The target is the Death-on-curing protein from Burkholderiales, or possibly one domain of it. Its site is a largely helical surface near the C-terminus, where acidic side chains border a hydrophobic patch.

Target sequence: MLDLDYVITIHDEIIRDLGGLSGFAHAGRGGVEAALHRVANHAHYAGLDDVFGIAATYAIAIARGHVFNDANKRTGLTCALTYMERQGITIPRLADLEDLMVDVADGSVSSEELAEYFSAVWELSLSR

The binder is a 73-residue minibinder that meets this site with two helices.

Starting sequence: NSGGGGDDEEDEELARELIILYRAAERLIRFNERFLEKARRRGDKEREARYSRKRKHWLNYRAEVAEKLAALA

Computed backbone of the complex, before any changes:
Amino acid sequence: MLDLDYVITIHDEIIRDLGGLSGFAHAGRGGVEAALHRVANHAHYAGLDDVFGIAATYAIAIARGHVFNDANKRTGLTCALTYMERQGITIPRLADLEDLMVDVADGSVSSEELAEYFSAVWELSLSR
Amino acid sequence: NSGGGGDDEEDEELARELIILYRAAERLIRFNERFLEKARRRGDKEREARYSRKRKHWLNYRAEVAEKLAALA
Repeated sequence: MLDLDYVITIHDEIIRDLGGLSGFAHAGRGGVEAALHRVANHAHYAGLDDVFGIAATYAIAIARGHVFNDANKRTGLTCALTYMERQGITIPRLADLEDLMVDVADGSVSSEELAEYFSAVWELSLSR
Repeated sequence: NSGGGGDDEEDEELARELIILYRAAERLIRFNERFLEKARRRGDKEREARYSRKRKHWLNYRAEVAEKLAALA
């Protein structure tokens, strides 16, 4: 599971590299903590082997949670990719993942659909 | 279809791999079909074109995998 300070570091690096308004949204640091608590709750009910589901929950909790002033979609996606990588699962960062995150953030892509996408792309990378 | 005795293990392993790729391609086809339909409902022509291209890509990929599987039969 990703810790709070690491998630904030991911966000701050994205802002440094790509620009935007730094800092937390109106809920402050506690908004990020609440988002990570939702991820931990999902992992508790779904089980720690639900790697793609947990990753999708990271993406959604941050992107829909409006926990930072800017870069919520990019931070959410990067957290999901980082979580999967720590589990030994490397998802290639495709250009259409950022476009997909727009649809994730507006609610038209569900958590289950995003997890399915991660799983399908990972299966393609298993070919040797 | 008559493979040599030494080829059968390689063919079986390749077939198992190709089945995984076929299934993954099917999942991506269905995923892009879902988003294509959502884009059509919104009137979002840019997304419609993108998801249509992605769907065609994975249809072609699946066809190539199916052809390779048939060659092993």

All structures and binding changes here come from computation, and none has been checked by measurement. Residues numbered 94 and above are the target's, and the rest are the binder's. Each mutant is compared with the baseline, the best design so far.

## R47I and Y61L

Is the R47I, Y61L mutant an improvement on the starting design?

Prediction: No, a step backward. On helix 2, isoleucine gives up R47's salt bridge to D103, and leucine only grazes L124, where Y61 rests in the baseline. Either loss could be responsible.

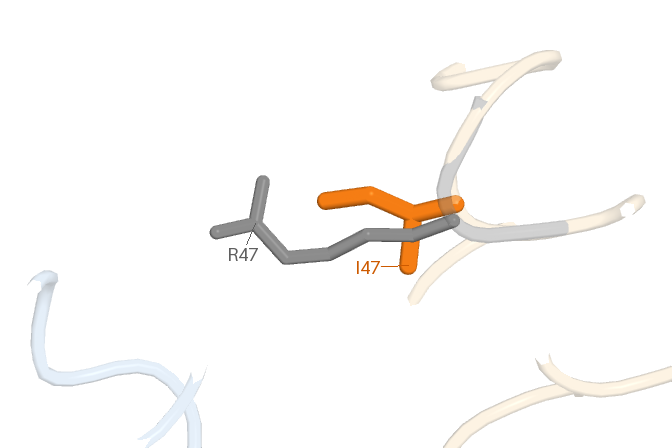
R47I, with the old side chain gray and the new orange; target residues, blue in close-ups, are too distant to appear here. Only one of the repeated predictions is pictured each time, with dashes for its possible hydrogen bonds; the text goes by what most predictions agree on, which may be fewer bonds.

## K54Y and V65I

Does the K54Y, V65I mutant bind better or worse than the baseline?

Prediction: Better; binding improves, and both mutations are kept. Y54 trades lysine's salt bridge with D96 for a hydrogen bond to D99 and lies against both aspartates. Position 65 makes no lasting target contact, so Y54 is the likelier contributor, though this mutant cannot separate them.

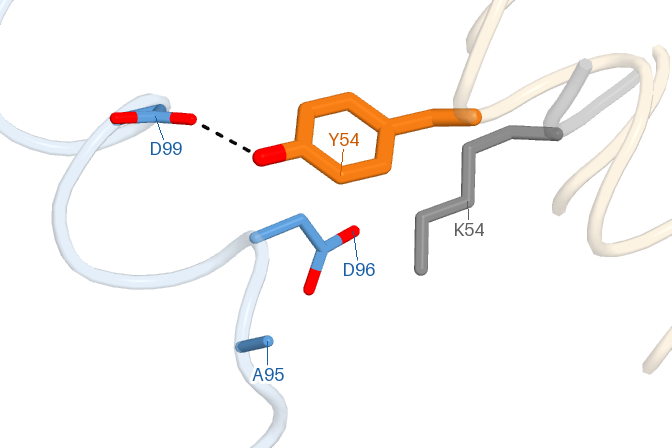
K54Y with target residues A95, D96 and D99.

## E17L

Is E17L going to bind the target worse?

Prediction: Yes, worse. Neither side chain at this helix 1 position holds a steady contact with the target, so the contacts leave the drop unexplained.

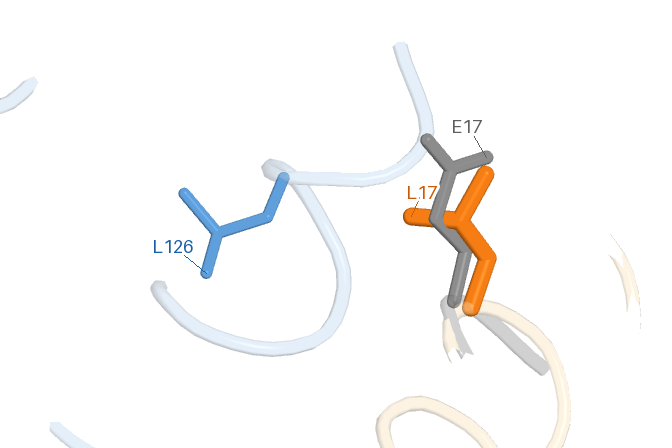
E17L with target residue L126.

## R27G

Does R27G improve on the baseline?

Prediction: No, a large step backward. From helix 1, R27 forms a salt bridge with E123, hydrogen-bonds to S119 and rests on A120. Glycine offers none of this and may also loosen the helix; the mutant has no reliable modelled placement.

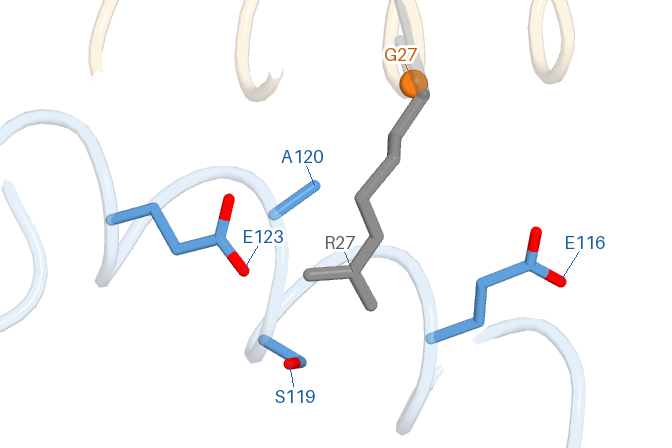
R27G with target residues E116, S119, A120 and E123.

## R27N

Would R27N bind better or worse?

Prediction: Far worse; binding drops sharply. Asparagine hydrogen-bonds to E123 but loses the salt bridge and the contacts with S119 and A120. It probably lacks both the reach and the charge this spot needs.

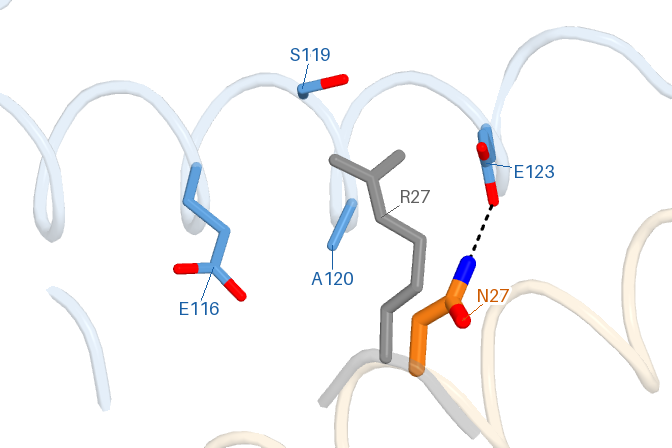
R27N with target residues E116, S119, A120 and E123.

## R27K

Is R27K going to bind worse than the baseline?

Prediction: Yes, it binds worse. Lysine keeps the E123 salt bridge and the A120 contact but loses S119. Charge alone seems insufficient: arginine's broad guanidinium group can serve several partners at once.

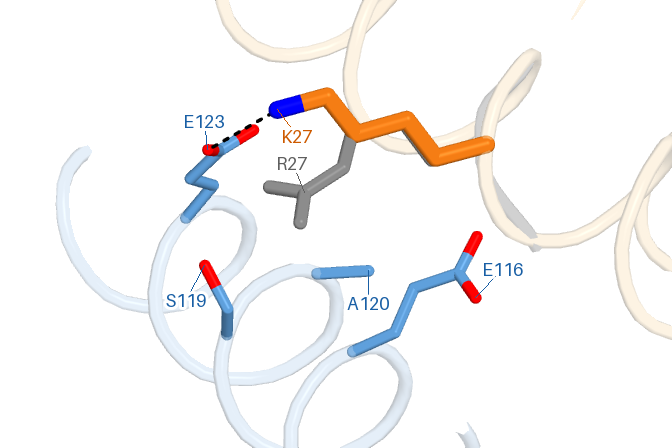
R27K with target residues E116, S119, A120 and E123.

## R27F and F31M

Is R27F with F31M an improvement?

Prediction: No, a step backward. The binder shifts, and F27 lies against E113, E116 and Y117 without arginine's polar bonds. M31 merely brushes V109 and E113, whereas F31 sits against L100, E113 and Y117. Both changes may contribute.

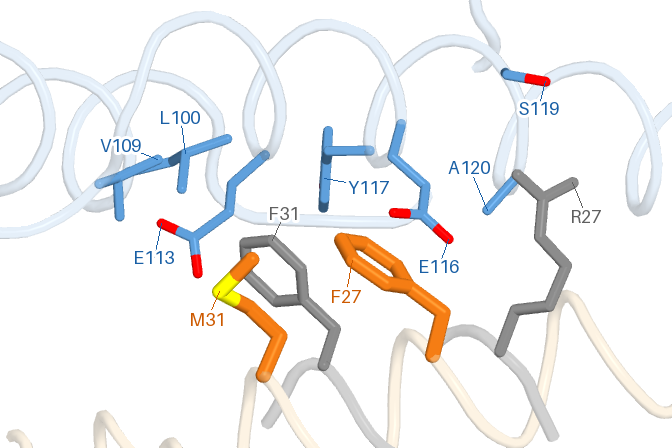
R27F and F31M with target residues L100, V109, E113, E116, Y117, S119 and A120.

## R47D and Y54H

Does R47D with Y54H bind better or worse?

Prediction: Far worse, with no convincing bound arrangement. In the baseline, R47 pairs with D103 and D106, which would likely repel an aspartate. Histidine also replaces the tyrosine that bonds to D99, so the blame cannot be divided.

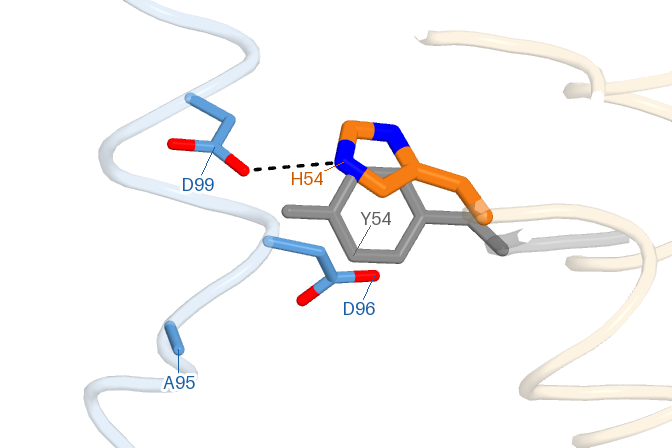
Y54H with target residues A95, D96 and D99.

## Y51A

Will Y51A bind the target worse?

Prediction: Yes, worse. Y51 reaches from helix 2 to hydrogen-bond with D103, and alanine is left without a partner. New bonds from K38 and R42 to S108 apparently fail to compensate.

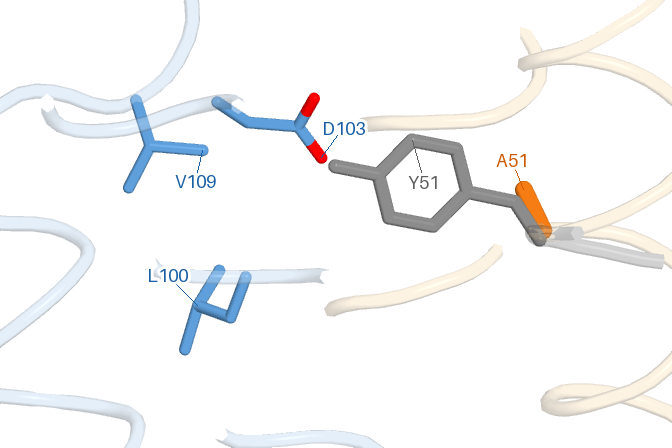
Y51A with target residues L100, D103 and V109.

## L28E

Is L28E an advance on the baseline?

Prediction: No, a large setback, and no dependable complex emerges. L28, on helix 1, nestles among Y117, A120, V121 and L124. Burying a negative charge in this hydrophobic patch is probably costly.

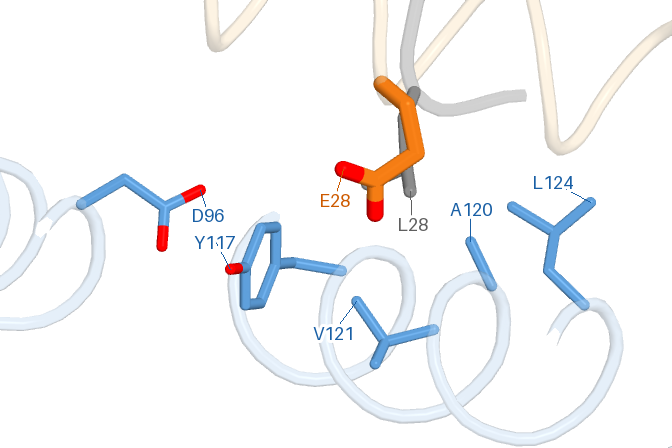
L28E with target residues D96, Y117, A120, V121 and L124.

## W58Y

Does the W58Y mutant bind better or worse than the baseline?

Prediction: Better; binding improves, and W58Y joins the baseline. On helix 2, tryptophan touches L94 and L124. Tyrosine gives up L94, keeps L124 and hydrogen-bonds to D96, so a ring with a hydroxyl seems to suit this border between hydrophobic and acidic surface.

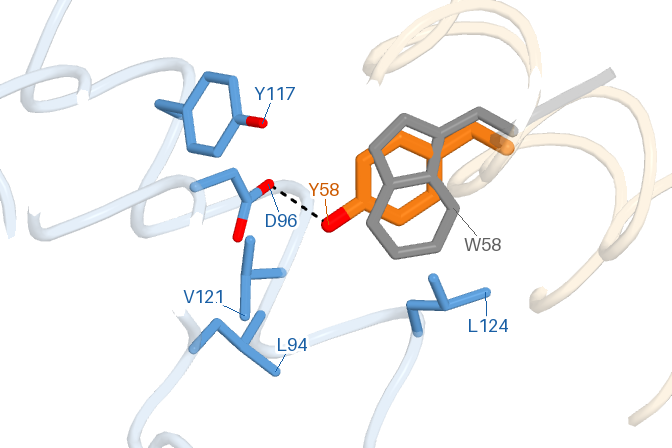
W58Y with target residues L94, D96, Y117, V121 and L124.

## L28H and F35S

Is L28H with F35S going to bind worse?

Prediction: Yes, far worse, and the binder cannot be placed with confidence. L28 covers Y117, A120 and V121, while F35 covers V109 and E113. Making both polar likely strips helix 1 of much of its hydrophobic grip, though each mutation's share is unknown.

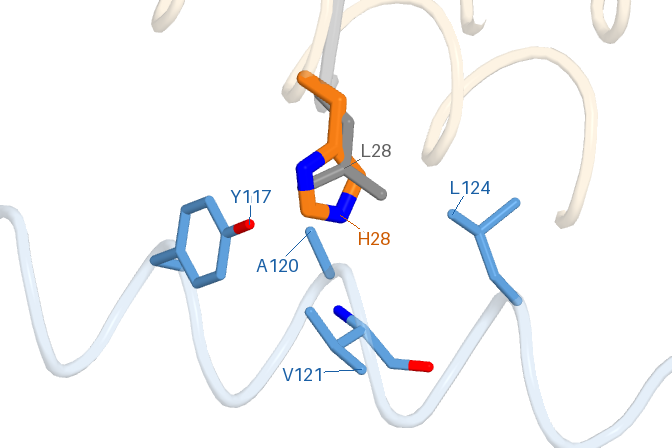
L28H with target residues Y117, A120, V121 and L124.

## Y54F

Is Y54F an improvement on the baseline?

Prediction: No, a large step backward. The ring still lies against D96 and D99, but its hydrogen bond to D99 goes, as do those from R50 and R27 to the target's backbone. Only the hydroxyl is removed, which suggests it accounts for much of Y54's value.

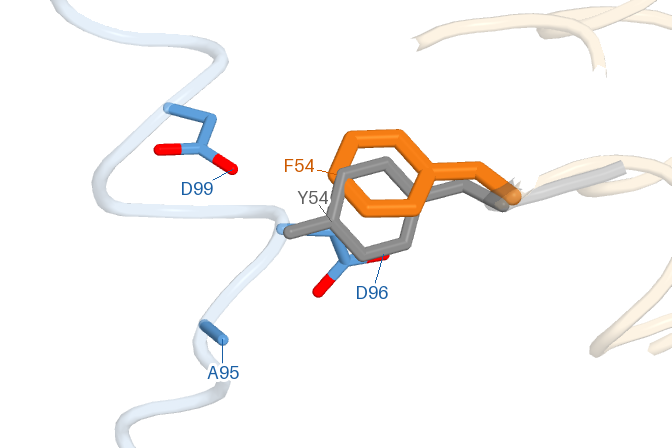
Y54F with target residues A95, D96 and D99.

## R40I

Would R40I bind better or worse?

Prediction: Neither; it is about the same, and the baseline stands. This helix 1 position stays clear of the target with either side chain. A hydrogen bond appears between N32 and Y117, without evident benefit.

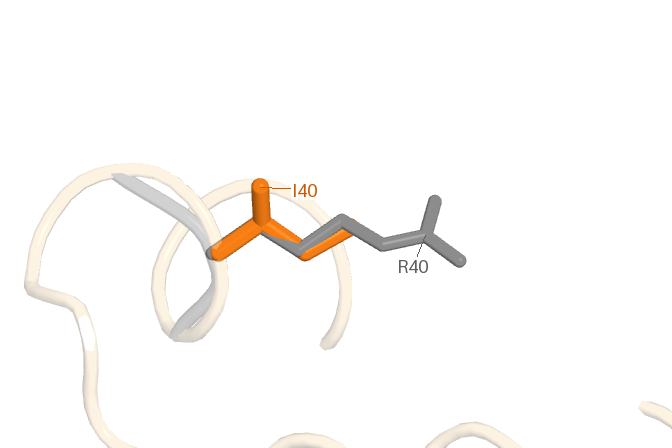
R40I, with no target residue near enough to draw.

## L21Q

Is L21Q going to bind the target worse?

Prediction: No, better, and L21Q is carried forward. Glutamine leans on L124 as leucine does. Elsewhere on helix 1, I20 gains contact with E123, A24 with A120 and F31 with V109, so the benefit may come from a snugger seating of the helix.

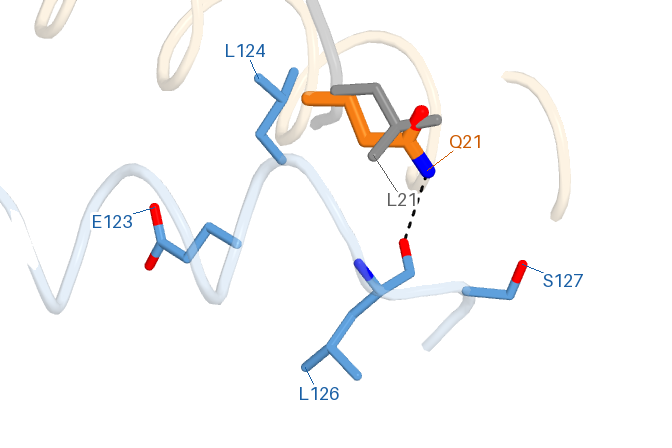
L21Q with target residues E123, L124, L126 and S127.

## F35H and R50K

Does F35H with R50K improve on the baseline?

Prediction: No, roughly equal, and neither is kept. H35 stays against V109 and hydrogen-bonds to E113. On helix 2, K50 reproduces arginine's salt bridge to D103 and bond to the D99 backbone, so both look like adequate substitutes.

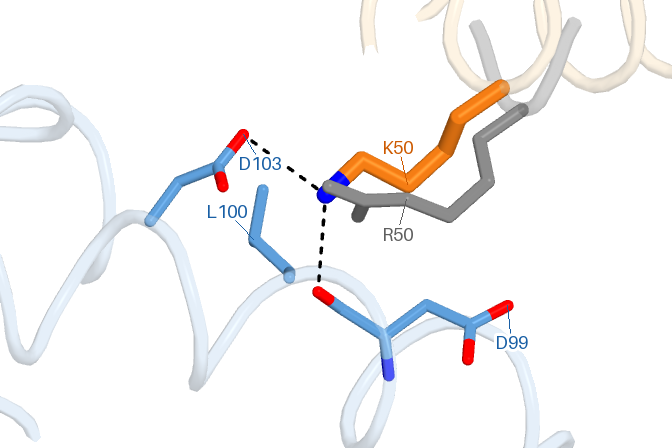
R50K with target residues D99, L100 and D103.

## F35H

Does F35H alone bind better or worse?

Prediction: Neither; it is about the same, so F35 stays. Histidine again keeps V109 and swaps packing against E113 for a hydrogen bond. Either ring appears to serve, which also implies that R50K makes little difference alongside it.

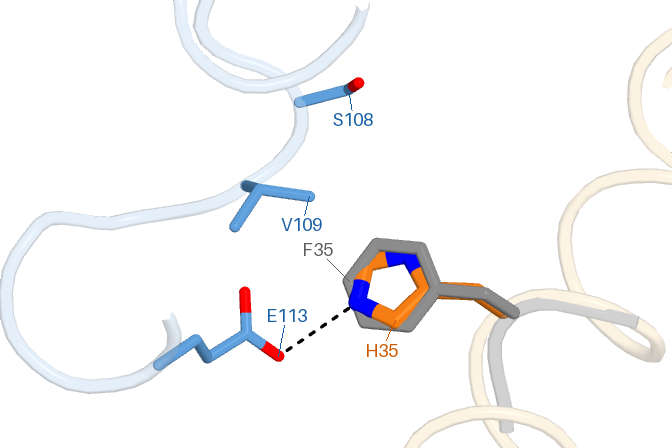
F35H with target residues S108, V109 and E113.

## N32W

Will N32W bind the target worse?

Prediction: Yes, worse. Tryptophan reaches from helix 1 to bond with D96 and touch L100, but asparagine's hydrogen bond to Y117 is lost. R27 also lets go of E116, and A24 of A120, suggesting that the bulky ring unsettles the helix's fit.

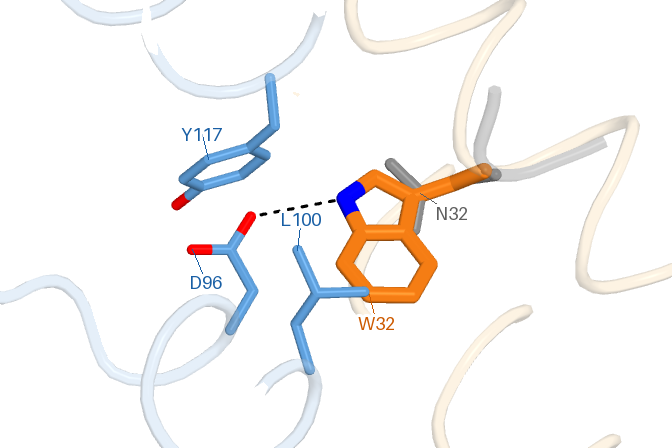
N32W with target residues D96, L100 and Y117.

## E37M

Is E37M an improvement on the baseline?

Prediction: No, roughly equal, and it is not kept. Neither glutamate nor methionine engages the target from this helix 1 position, which probably explains the indifference.

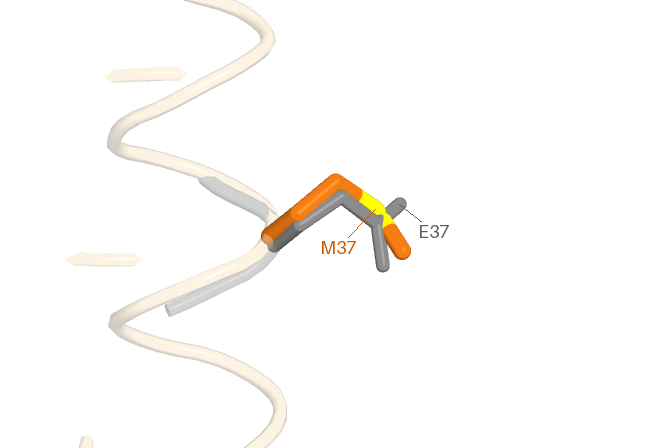
E37M, with no target residue near enough to draw.

## What the predictions favor

The best design carries K54Y, V65I, W58Y and L21Q. It is predicted to bind far better than the starting design, with a confidently modelled interface.

Final sequence: NSGGGGDDEEDEELARELIIQYRAAERLIRFNERFLEKARRRGDKEREARYSRYRKHYLNYRAEIAEKLAALA

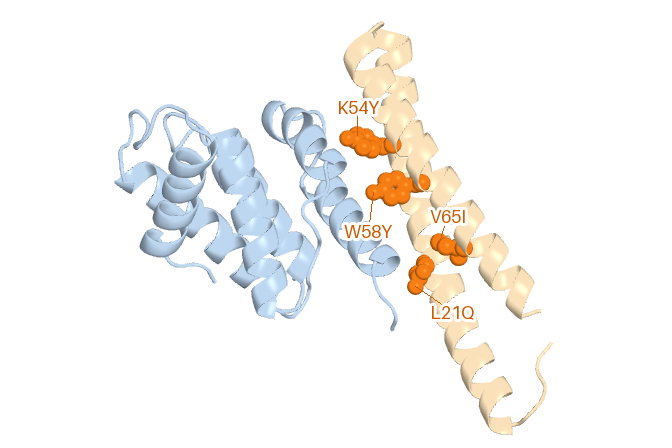
The final complex, with the target pale blue, the binder pale orange and side chains that differ from the start as orange spheres.

On helix 1, the predictions favor a hydrophobic center: L28 against Y117, A120 and V121, F31 against L100 and Y117, and a ring at 35, phenylalanine or histidine, against V109. Beside it, position 27 wants arginine to link E116, S119 and E123, and even lysine falls short. Glutamine is preferred to leucine at 21.

On helix 2, they favor partners for the target's aspartates. Positive side chains at 47 and 50 meet D103, with R47 also reaching D106, while tyrosines at 51, 54 and 58 hydrogen-bond to D103, D99 and D96 respectively.

The predictions argue against burying a negative charge at 28, removing the hydroxyl at 54, trimming 51 to alanine or crowding 32 with tryptophan. Less directly, they also discourage an acidic side chain at 47, facing this already acidic surface.